# Designing a minibinder for a PD-(D/E)XK endonuclease-like protein

The site on this Parcubacteria group protein, a PD-(D/E)XK endonuclease-like domain-containing protein, posed a mixed chemical problem. Lysines and aspartates lay among serines, methionines and a tyrosine, so a 68-residue helical binder had to accommodate both charges while covering nonpolar surface. All structures and binding changes described here were computed, and none was confirmed by measurement.

Target sequence: MAEKKLKLSPSGLKLFWDCRLCFWLDKKNGIKRPTGPMASVAIGLDSKLKNYINRYRQEGKQPPLLEEYLKKYHAKMVPKFMSYLKLETDSAIFSGKLDDCLILEGNLYAPLDHKTRASFTDNVHETYQLQMDAYDWLLQVNGYPTAAKAYLAYYAPMDGELHNGFPFGVDFKELKTSAERVEKMLTEALEILASDEPPEAASHCSFCQYRKLEY

Starting binder: MTDEETDKLIDEVQEKVEKLVNYDKYKDQAFDLVLDLEDNNLSSDEIFELFMERYPEVREDSKRYYGN

Each design added binder mutations to the baseline, the best sequence up to that point.

## 1. E18M+D32T

One would expect E18M+D32T to bind far more weakly than the baseline. Binder E18 had formed a salt bridge with target K50, and binder D32 had hydrogen-bonded to target S9 and S11. With both carboxylates gone, no reliable pose emerged, and the damage could not be assigned to either mutation.

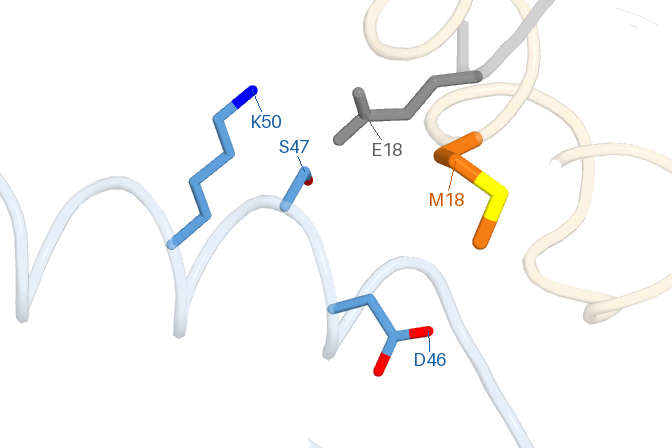
E18M near target D46, S47 and K50, with the old side chain gray, the new one orange and target residues blue. Only one of the repeated predictions is pictured each time, with dashes for its possible hydrogen bonds; the text follows the consensus of the predictions, so the two can differ.

## 2. N22P+K25H+L35I

The predicted change for N22P+K25H+L35I was an increase in binding. In a binder loop, P22 rested against target D46, whereas asparagine had only grazed the target. In helix 2, H25 lay against target T35, replacing the lysine's contacts with target G36 and M38. Binder I35 kept the backbone hydrogen bond to target K7 and added packing against K7 and Y84.

Closer packing may have outweighed the loss of binder D39's salt bridge to target K7, though no mutation was isolated. All three entered the baseline.

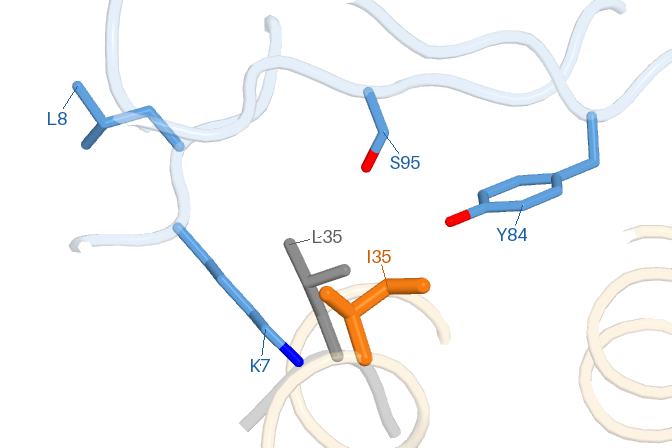
L35I among target K7, L8, Y84 and S95.

## 3. T6I+R54Q

Against the new baseline, T6I+R54Q likely tied on binding. In helix 1, isoleucine leaned on target Y84 as threonine had. In helix 3, glutamine removed a positive charge near target K32 but also gave up most of the contact, so the effects may have cancelled. Neither mutation was kept.

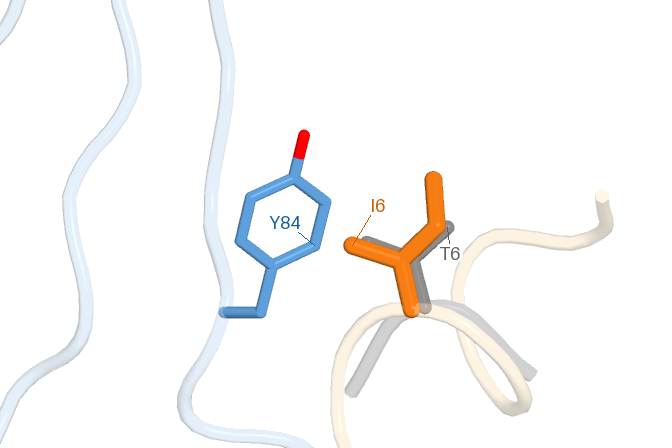
T6I beside target Y84.

## 4. Y26Q+R54Y

The Y26Q+R54Y variant was expected to bind much less tightly. Binder Y26 had only brushed target T35, and R54 had lain against target K32; neither replacement held a stable contact. Binder D24 also lost its salt bridge to target K115 and sat near the like-charged D46, suggesting a disturbance beyond the mutated positions.

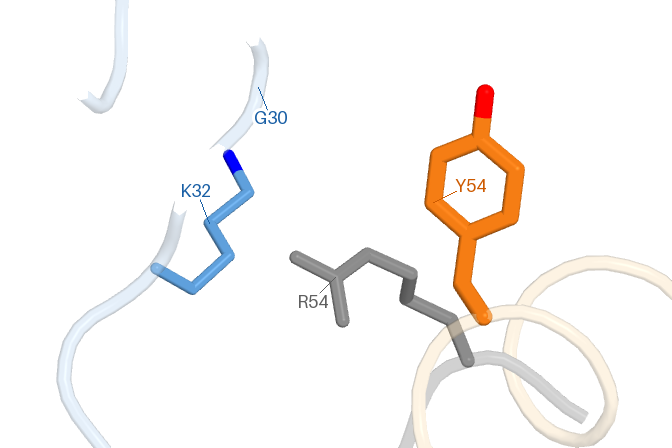
R54Y with target G30 and K32.

## 5. D11G+E38M+E57D

For D11G+E38M+E57D, predicted binding was essentially unchanged. Binder D11 and E38 surrendered their salt bridges to target K97 and K7, respectively, and the shorter D57 lost the hydrogen bond to target T35. These polar links appeared dispensable, perhaps because exposed groups can interact with water instead. The baseline stood.

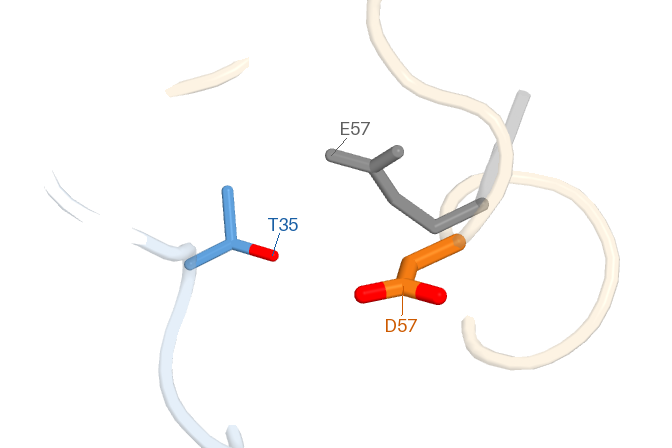
E57D near target T35.

## 6. E18D+F31Y

E18D+F31Y likely drew level with the baseline. Binder D18 kept its charge but no longer reached target K50. In helix 2, Y31 preserved the phenylalanine's seat against target S9, Y84, S95, G96 and K97, adding hydrogen bonds to S95 and the G96 backbone. A gain there may have offset the lost salt bridge, or both changes may have mattered little. Neither was adopted.

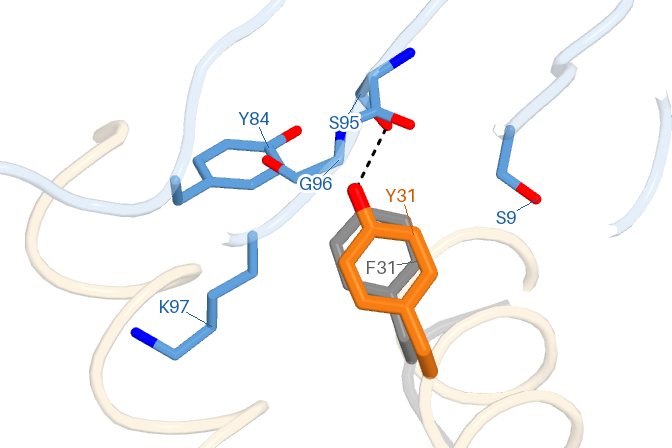
F31Y amid target S9, Y84, S95, G96 and K97.

## 7. I10L+E18R+Q29F

One would expect far weaker binding from I10L+E18R+Q29F, which yielded no trustworthy pose. Binder I10 had nestled against target Y84 and K97, while Q29 had scarcely met target T35. Arginine at binder position 18 would put a positive charge where glutamate had paired with target K50. Repulsion was plausible, but so was a poor fit of the leucine or phenylalanine.

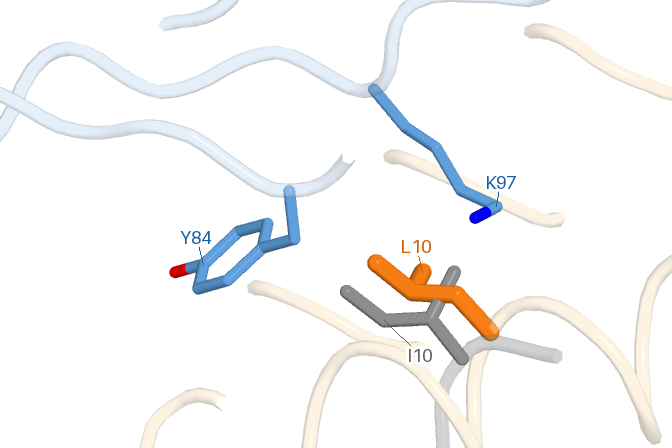
I10L next to target Y84 and K97.

## 8. D7W+E38Y

D7W+E38Y produced a large predicted decrease in binding. Binder W7 still touched target M82 and Y84 but lacked the aspartate's salt bridge to K97. Binder Y38 traded its salt bridge with target K7 for simple packing. Binder E4, T6 and I10 also lost contacts, suggesting that added bulk displaced helix 1. Since design 5 had tolerated losing E38's charge, that loss alone was an unlikely cause.

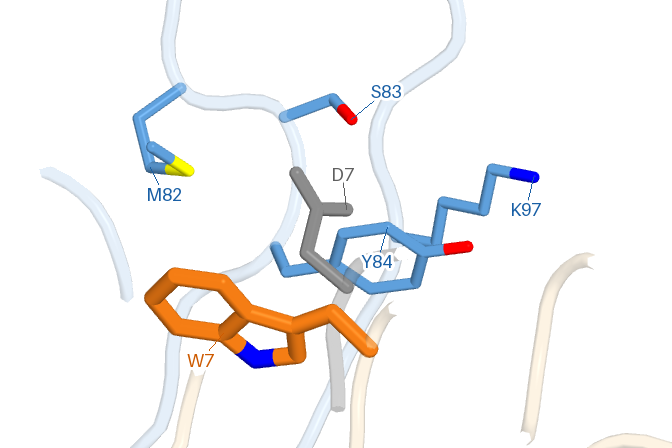
D7W with target M82, S83, Y84 and K97.

## 9. R54W+E57Q

Against the baseline, R54W+E57Q likely lost on binding. Binder W54 had no lasting contact in place of arginine's with target K32, and Q57 gave up the hydrogen bond to target T35. Similar losses had been tolerated in designs 3 and 5, so the contacts did not explain the drop. Both aromatics tried at position 54 appeared in poorer designs, though never alone.

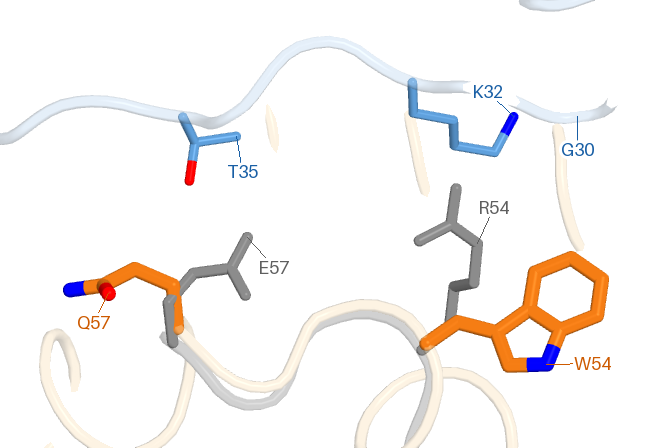
R54W+E57Q near target G30, K32 and T35.

## 10. E4V+Q14W

The E4V+Q14W variant was expected to bind about as tightly as the baseline. Binder V4 retained little of the glutamate's contact with target M82. Binder Q14 had skimmed target K97, and tryptophan merely skimmed K50 instead. Extra hydrophobic surface seemed to offer little without a partner to bury it against, and neither mutation was retained.

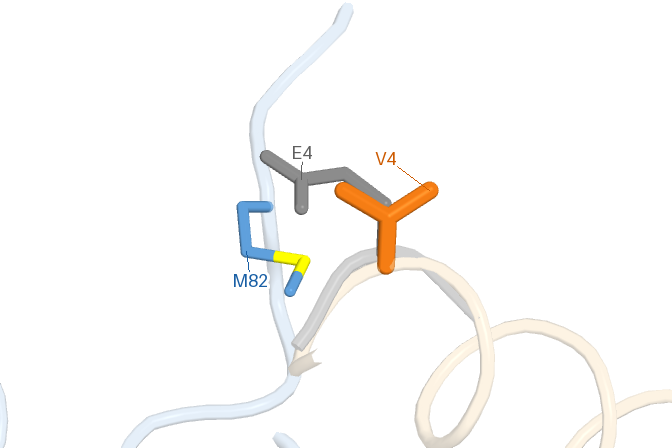
E4V beside target M82.

## 11. F31L+Y65N

Predicted binding decreased with F31L+Y65N. Binder L31 still reached target G96 and K97 but lost S9, Y84 and S95. In helix 4, Y65 had covered target I43 and hydrogen-bonded to the G44 backbone, whereas asparagine met only S40. Either aromatic ring could have supplied coverage that its smaller replacement could not.

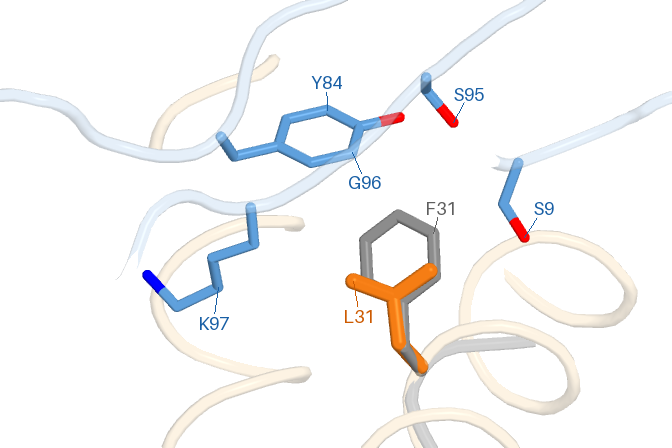
F31L among target S9, Y84, S95, G96 and K97.

## 12. F31L+D32P

F31L+D32P likely lost by a wide margin, and no dependable pose was found. The pair removed the ring beside target Y84 and the carboxylate that bonded to target S9 and S11. Proline, lacking a backbone NH, could also have distorted helix 2. F31L had still allowed a pose in design 11, whereas both designs replacing binder D32 had none, which pointed toward the aspartate without proving its role.

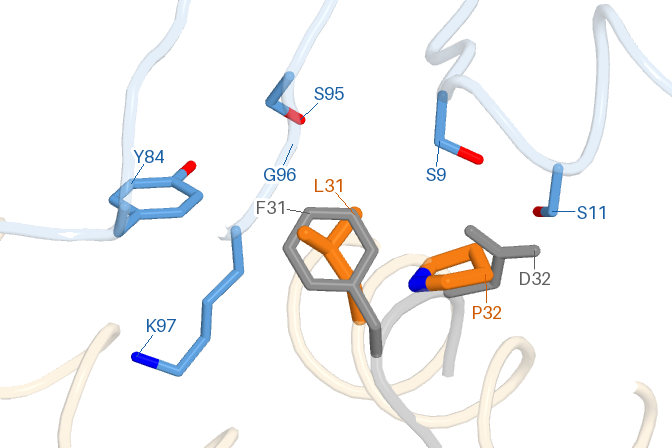
F31L+D32P with target S9, S11, Y84, S95, G96 and K97.

## 13. E18K+H25K

One would expect E18K+H25K to bind more weakly than the baseline. Binder K18 lost the salt bridge and hardly reached target K50. Binder K25 left target T35 and resumed its original contacts with M38 and the G36 backbone, while binder D24 lost its pairing with target K115. Charge reversal was a reasonable suspect, since among substitutions at position 18 only the acidic one had appeared in a design that held level.

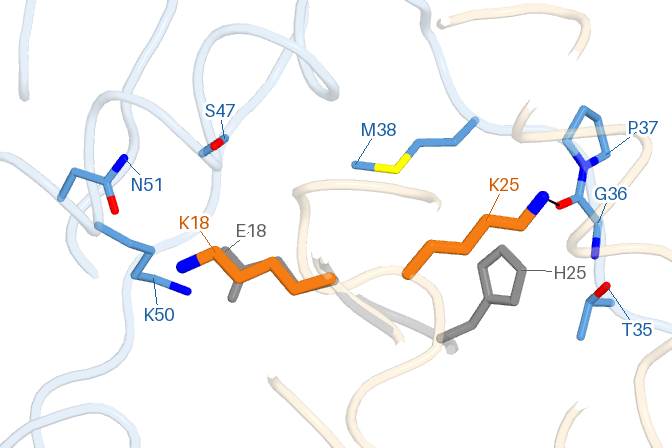
E18K+H25K, with the old binder overlaid on the new pose, near target T35, G36, P37, M38, S47, K50 and N51.

## 14. D7Q+H25K

D7Q+H25K made no appreciable difference to predicted binding. Binder Q7 lost the salt bridge to target K97 but stayed against M82 and Y84, and hydrogen-bonded to S83 and the Y84 backbone. Those bonds may have compensated in a way tryptophan had not. Binder K25 lay against target T35 as histidine had, and its tolerance here strengthened the suspicion of E18K in design 13. The baseline remained.

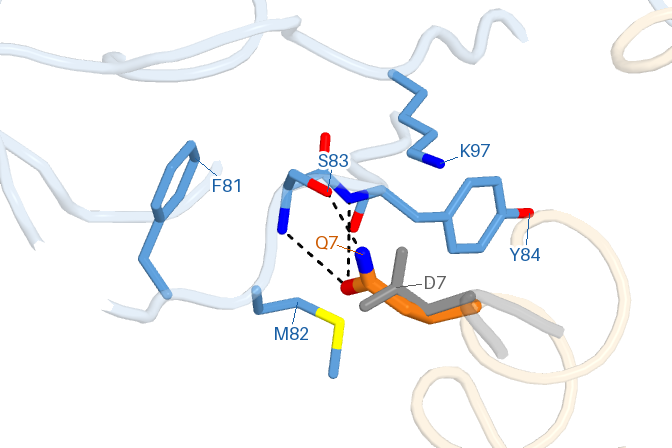
D7Q alongside target F81, M82, S83, Y84 and K97.

## 15. D3W+D28N

D3W+D28N likely fell behind the baseline. Binder W3 extended its contacts to target L85 and N142 and bonded to the Y84 backbone, but forfeited the salt bridge with K86. Binder N28 lost the salt bridge to target K14 and drew away from S11, as did binder D32, whose hydrogen bond to that serine disappeared. The broader tryptophan contact apparently did not repay these polar losses.

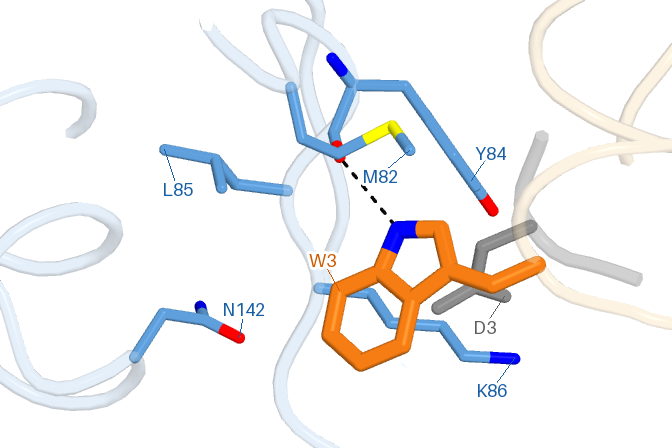
D3W with target M82, Y84, L85, K86 and N142.

## 16. T6I+I35K

The T6I+I35K variant was expected to bind more tightly. Binder I6 again took over threonine's contact with target Y84. Binder K35 stopped packing against target K7 but kept the backbone hydrogen bond to it, and both lay along Y84 and hydrogen-bonded to it. Lysine can suit a tyrosine by offering a nonpolar stem and a polar tip.

Elsewhere, binder D7 gained a bond to the target Y84 backbone, and P22 settled against target M38 and I43. The tie in design 3 hinted that I35K contributed more, although neither mutation was tested alone. Both were kept.

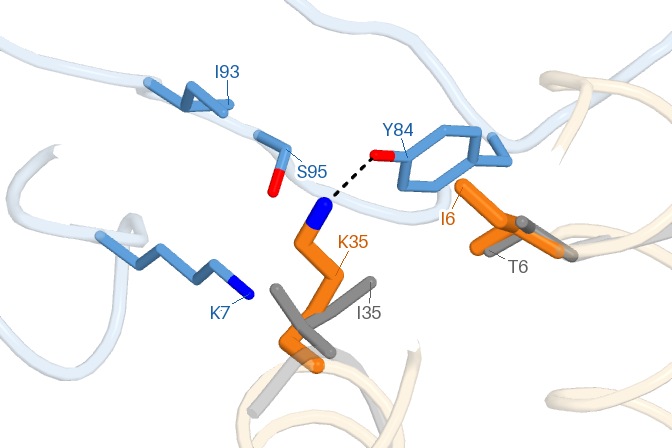
T6I+I35K around target K7, Y84, I93 and S95.

## What the predictions favored

Design 16 was the best overall, carrying T6I+N22P+K25H+L35K relative to the start. Its interface was modelled with confidence, and its predicted binding was far stronger than the starting binder's.

Final binder: MTDEEIDKLIDEVQEKVEKLVPYDHYKDQAFDLVKDLEDNNLSSDEIFELFMERYPEVREDSKRYYGN

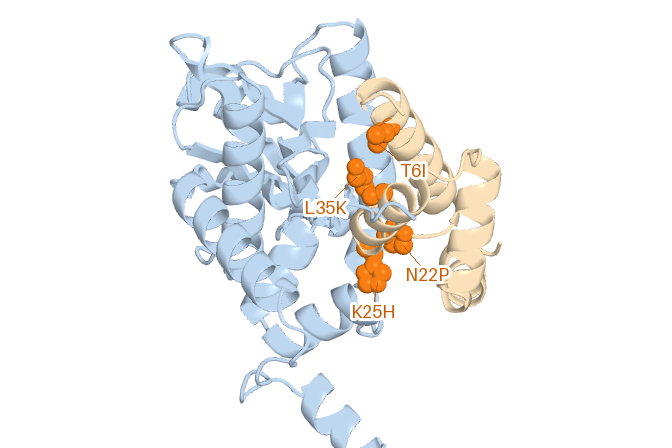
The final complex, with the target pale blue, the binder pale orange and side chains differing from the start as orange spheres.

The predictions favored surrounding target Y84 with binder I6, D7, I10, F31 and K35. Position 31 suited an aromatic ring, and position 7 a modest polar side chain. Aspartates at binder positions 28 and 32 served target K14, S9 and S11, while acids at 3 and 18 faced target K86 and K50. Binder P22, H25 and Y65 covered the target stretch from T35 to I43.

Because mutations came in groups, these preferences remained inferences. They argued against replacing binder D32, shrinking the rings at 31 and 65, placing a positive charge at 18, or putting bulky aromatics at 7, 38 or 54, especially where new bulk came at the cost of a well-placed polar contact.